# Side-chain replacements in a minibinder against Dyella ThiS

The binder covered a surface of the thiamine biosynthesis protein ThiS from Dyella that comprised a hydrophobic patch of β-strand residues, an adjoining loop rich in polar side chains, and a proline-containing segment near the C terminus.

Target sequence: MGGRARRCRCIARRRAGRCLRQRPSGRVPALRECPMKVRINLFGALRDADASGYIELEVPEPCTIGELRELLRDHLRTYAPHISVGLVQRSAFASNDEILHNHRLLPEHGQIAILPPVSGG

Starting binder, 67 residues: SDDDEKREFIKSAISIVKDDLEKNGHLDEEAKKTVKFFARIIRSLRKQGLPEPLQELVREFFSLISA

Backbone model:
Amino acid sequence: MGGRARRCRCIARRRAGRCLRQRPSGRVPALRECPMKVRINLFGALRDADASGYIELEVPEPCTIGELRELLRDHLRTYAPHISVGLVQRSAFASNDEILHNHRLLPEHGQIAILPPVSGG
Amino acid sequence: SDDDEKREFIKSAISIVKDDLEKNGHLDEEAKKTVKFFARIIRSLRKQGLPEPLQELVREFFSLISA
């Protein structure tokens, strides 16, 4: 019988690392723990990080703002190394009509803004 | 700590708008979108109640964008 059809074998890899990019089998609604996309709109000095005025990242789901901050920092080290890590650490994230603190989850709609602090630090 | 984050946001918003005005002498279309976004958040913060130093920053922001 197809116990596989009911419980995919690749589920056995569901330890703490089961959400890594390992490709599940061809199961269709693929319980692929695929990352969600987020668009980060850039303001102030952060506009120099990308000529388009935004950065799109694939992030794990769920993802906190603190985790997004780390992922953005890692992205910028590769693609905009002139942007200091300290700038990202001190920047505020905001969406809709509120500031999003590090413990908050990304909005489900996947759009967020980042504003750098006033310079001097 | 929440007040510190609010303070930095409002200060950053003021700085960004001032920089755009100094470069261009006016708010261009991209800056107008930015101002609307910042104003929505700053109005929301004001509704939550702000200590006096932050109220002063809010007044500064709105004075800046009304010019």

Two binder helices met this surface. On helix 1, F9 lay against target I99 and L115, and I16 against target G44 and L115. On helix 2, T34, F37 and F38 covered the strands, while I41, S44 and L45 followed the target loop from D97 to I99.

All structures and outcomes described here were computed predictions, and none was measured. Each design was made from, and compared with, the best one so far, termed the reference.

## 1. Positions 2 and 9

Replacing D with N at position 2 and F with W at position 9 was predicted to destabilize the complex greatly. Binder D2 had only grazed target H101, whereas F9 had rested on target I99 and L115. The variant could not be placed reliably. The larger indole may have fitted poorly, although the two replacements were not separated.

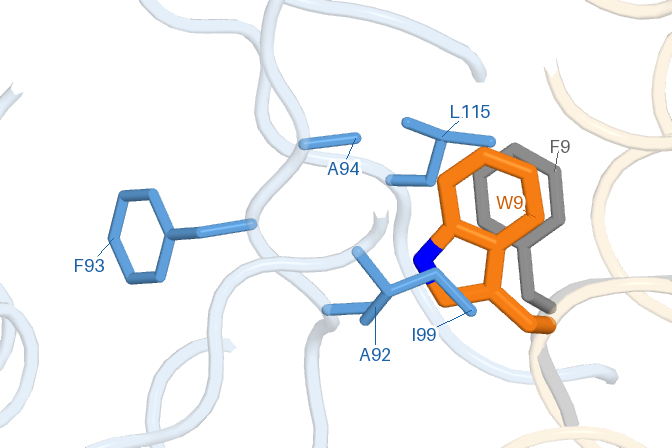
F to W at position 9, overlaid on the reference pose, with the old side chain gray, the new one orange and target residues, including I99 and L115, blue. The close-ups each come from a single predicted structure, whose polar contacts are dashed; the description keeps to bonds found in a majority of the models.

## 2. Positions 9 and 40

With F to M at position 9 and R to S at position 40, predicted binding was much reduced. Binder R40 had made only marginal contact with target N96 and D97. No dependable pose emerged, but flexible methionine may have been a poor substitute for the flat ring of F9.

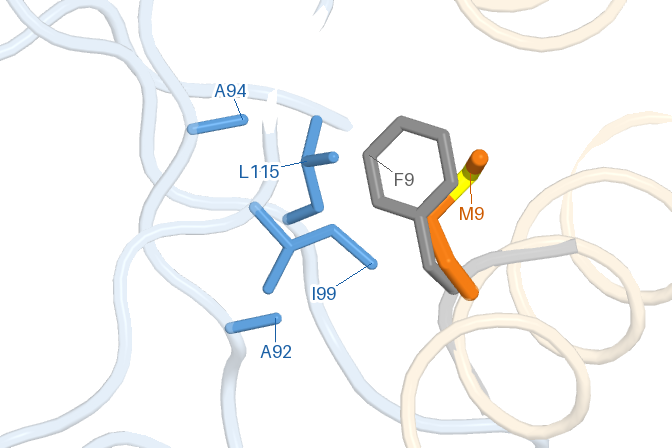
F to M at position 9, beside target A92, A94, I99 and L115.

## 3. Position 41

The single replacement I to V at position 41 was predicted to be harmful. Valine, one carbon smaller, still lay against target D97 and E98, and binder I16 gained a contact with target F43. These contacts did not explain the decline.

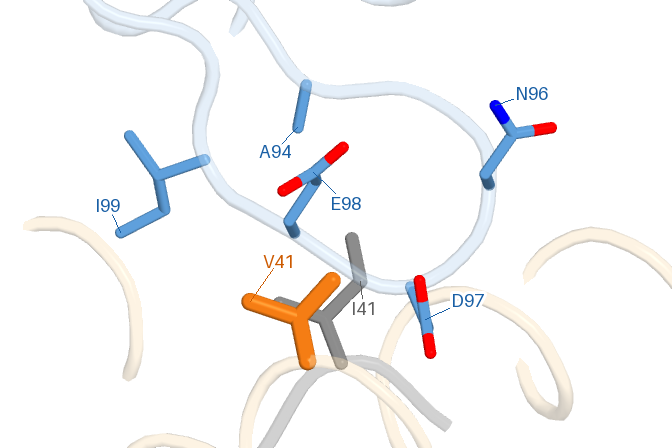
I to V at position 41, with target D97, E98 and their neighbours.

## 4. Positions 34 and 37

A design carrying T to W at position 34 and F to Y at position 37 was predicted to bind worse. Binder T34 had contacted target F43, and F37 had covered target A94 and A113. Both replacements added bulk, which may have crowded the strands, but the new binding geometry was uncertain.

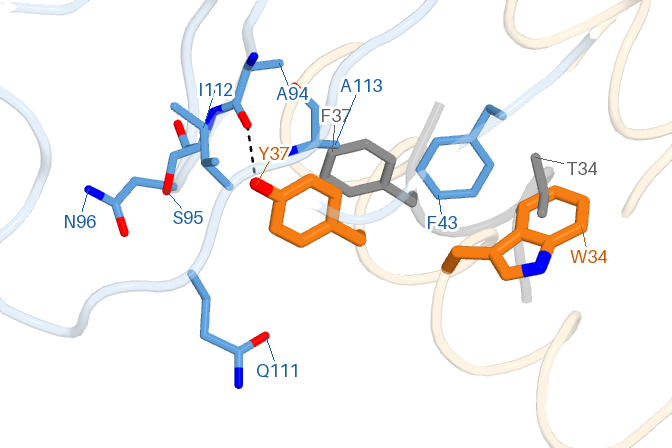
T to W at position 34 and F to Y at position 37, near target F43, A94 and A113.

## 5. Positions 9 and 34

After F to Y at position 9 and T to S at position 34, the modelled interface deteriorated sharply, leaving no trustworthy pose. Tyrosine would bring a hydroxyl toward nonpolar target I99 and L115, while serine would remove a methyl group beside target F43. Either could have contributed.

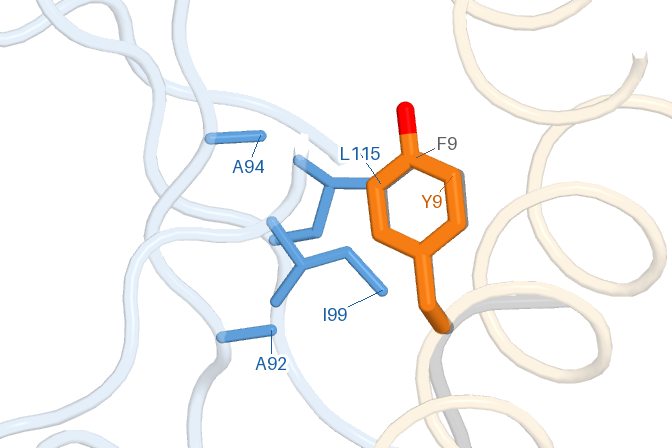
F to Y at position 9, overlaid on the reference pose near target I99 and L115.

## 6. Positions 6 and 34

Together, K to W at position 6 and T to I at position 34 were predicted to be very harmful. Binder K6 had only brushed target I99, and T34 had met target F43. Greater hydrophobicity beside these nonpolar residues was evidently not sufficient, and without a reliable pose the cause remained unclear.

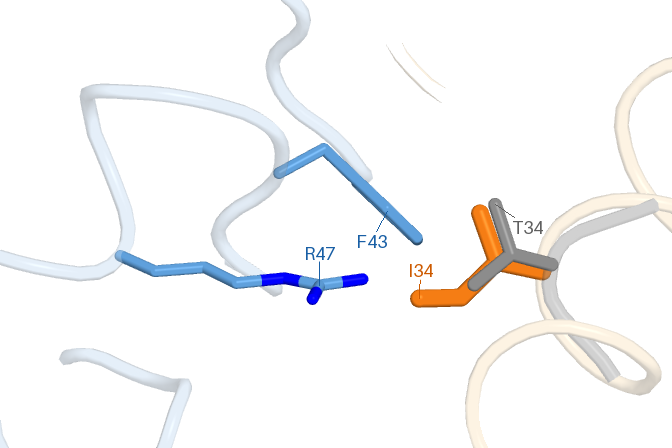
T to I at position 34, overlaid on the reference pose beside target F43 and R47.

## 7. Position 35

The replacement V to A at position 35 was predicted to stabilize the complex. Neither residue at this helix 2 position made a persistent target contact, although binder E8 gained a hydrogen bond to the backbone of target V118. The effect was presumably indirect, perhaps reflecting alanine's greater helix propensity or altered packing within the binder. This design became the reference.

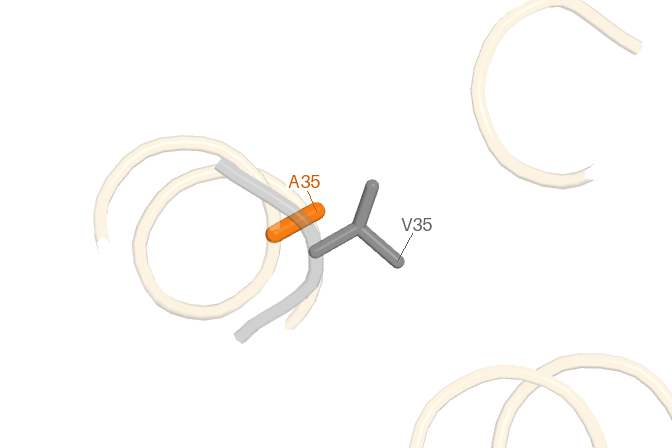
V to A at position 35, with no target residue near enough to be drawn.

## 8. Position 38

Predicted binding was reduced by F to L at position 38. The phenylalanine had spanned target F43 and L115, whereas leucine reached only L115. Binder F37 lost target S95 and gained F43, and binder E30 formed a salt bridge with target R47. These gains apparently did not make up for a ring broad enough to cover both strand residues.

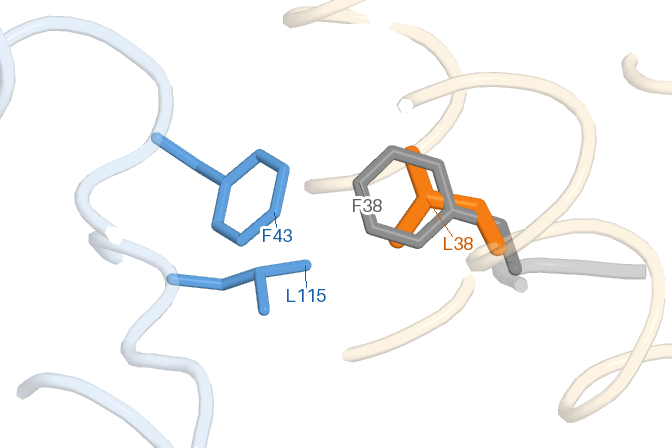
F to L at position 38, with target F43 and L115.

## 9. Positions 5 and 13

With E to T at position 5 and A to M at position 13, the modelled interface deteriorated. The shorter threonine lost the hydrogen bond to target H101, while methionine, like alanine, scarcely reached target L115. Several hydrophobic contacts were rearranged, and binder E8 lost its hydrogen bond to target V118. Weaker polar anchoring of helix 1 was a plausible cause.

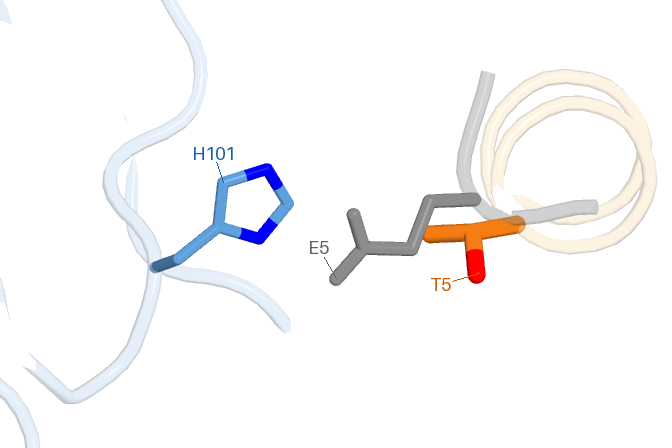
E to T at position 5, beside target H101.

## 10. Position 41

The design with I to R at position 41 was predicted to bind far worse. Isoleucine had packed against target D97 and E98, so a positive charge might have seemed suitable, yet the variant had no well-defined pose. The site may have lacked room for a long, charged side chain despite its acidic neighbours.

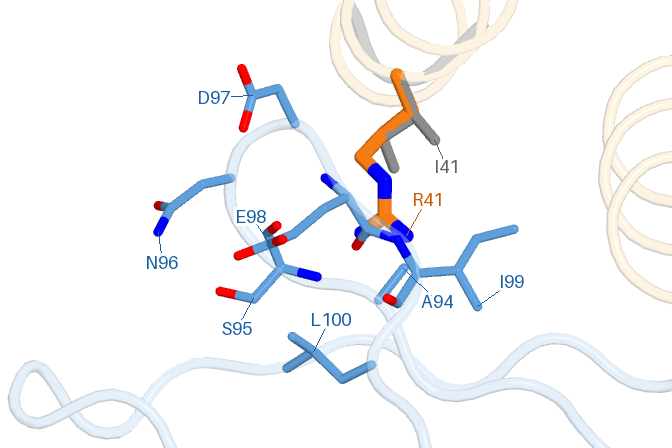
I to R at position 41, overlaid on the reference pose near target D97, E98 and I99.

## 11. Positions 4 and 37

Combining D to R at position 4 with F to M at position 37 greatly reduced predicted binding. Binder D4 had no lasting target contact, whereas F37 had covered target A94, S95 and A113. The variant's placement was unreliable. Loss of the ring was a likely factor, although removing an acidic residue near the start of helix 1 could also have weakened that helix.

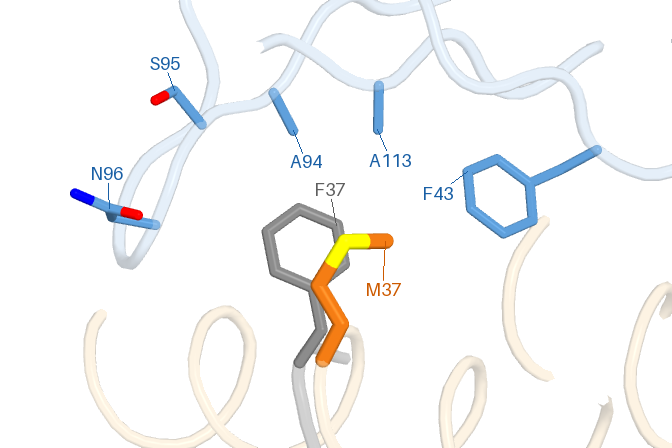
F to M at position 37, near target F43, A94, S95 and A113.

## 12. Positions 6 and 37

The pair K to I at position 6 and F to I at position 37 was predicted to destabilize the complex severely. Binder K6 had no persistent target contact in the reference, and no convincing pose was obtained for the variant. A β-branched isoleucine may have been unable to cover the small target residues A94 and A113 as phenylalanine had.

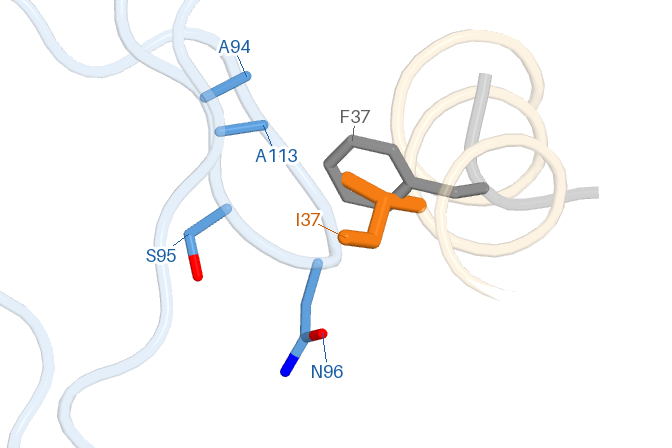
F to I at position 37, with target A94, S95, N96 and A113.

## 13. Positions 34 and 41

With T to D at position 34 and I to V at position 41, predicted binding was improved. Aspartate kept the contact with target F43 and added a salt bridge to target R47. Valine stayed against target D97 and E98, and binder F9 gained target A94. Because the valine alone had been unfavourable in design 3, aspartate was the likelier source of the gain, although that earlier design also lacked A35. Both replacements joined A35 in the new reference.

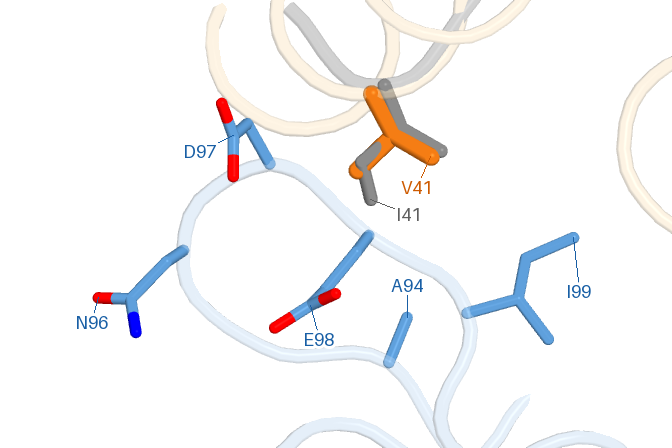
I to V at position 41, beside target A94 and N96 to I99.

## 14. Positions 5 and 38

The modelled interface deteriorated markedly with E to K at position 5 and F to V at position 38. Lysine still touched target H101 but made no hydrogen bond to it, and valine retained target F43 while losing L115. Binder I16 gained target G44. The losses resembled those in designs 8 and 9, so both replacements may have mattered.

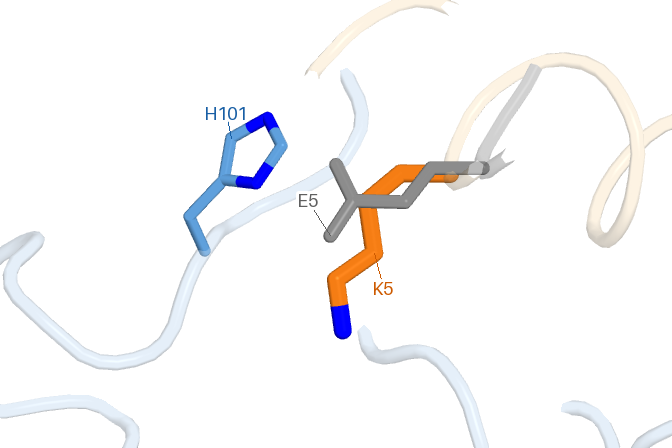
E to K at position 5, beside target H101.

## 15. Positions 37 and 45

A design combining F to W at position 37 and L to A at position 45 was predicted to bind much worse. Tryptophan kept target A94 but exchanged S95 and A113 for N96, and alanine no longer reached target I99. New helix 1 contacts with target A92, I99 and H101 apparently did not offset the poorer packing of helix 2.

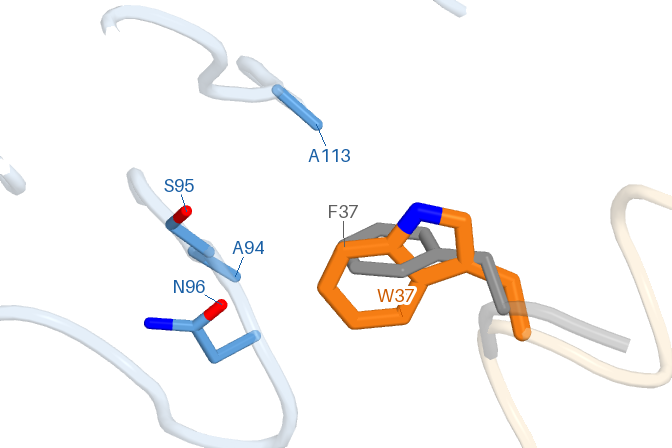
F to W at position 37, with target A94, S95, N96 and A113.

## 16. Positions 2 and 8

The replacements D to E at position 2 and E to V at position 8 were together predicted to be helpful. The longer E2 reached target H101, and V8 settled against target S91 and P117, where E8 had only skimmed P117 and V118. Binder E5 gained a salt bridge with target R69, while K6 and F9 gained target I99 and A92, respectively. Binder D34 lost its salt bridge to target R47, and S44 its packing against target D97. Closer seating of helix 1 may have outweighed these losses, and both replacements were kept.

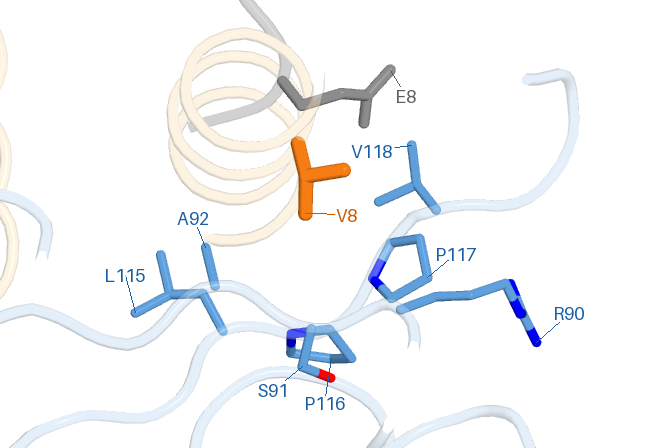
E to V at position 8, near target S91, P117 and V118.

## The resulting design and the target's preferences

Design 16 was the best overall and was predicted to bind far better than the starting binder, with a confidently modelled interface. It differed from the start in carrying E2, V8, D34, A35 and V41.

Final sequence: SEDDEKRVFIKSAISIVKDDLEKNGHLDEEAKKDAKFFARVIRSLRKQGLPEPLQELVREFFSLISA

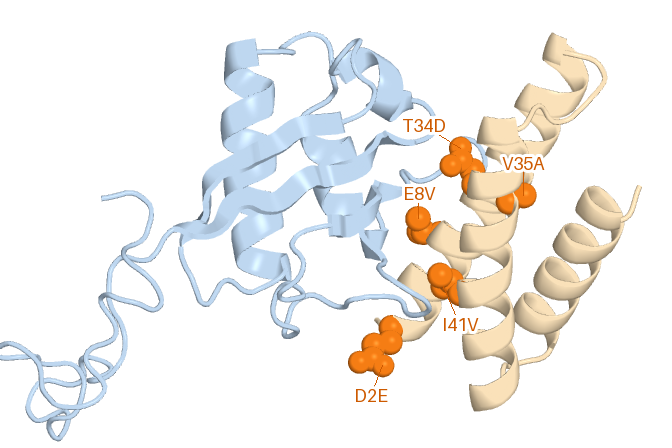
The final complex, with the target pale blue, the binder pale orange and side chains that differ from the start as orange spheres.

The predictions favoured phenylalanine at binder positions 9, 37 and 38, covering target F43, A92, A94, I99, A113 and L115. Every design that put an aliphatic side chain or a larger ring at one of these positions fared worse, although only position 38 was tested alone.

Around this core, they favoured glutamate at position 5 for target H101 and R69, and glutamate at 2 paired with valine at 8 to extend the contacts of helix 1. On helix 2, they favoured alanine at 35, aspartate at 34 paired with valine at 41, and probably leucine at 45 for target I99. Binder S12, R40 and S44 supplied hydrogen bonds to the target backbone. The predictions argued against arginine at 41 and, less directly, against bulky hydrophobic residues at 34 or loss of the acidic side chain at 5.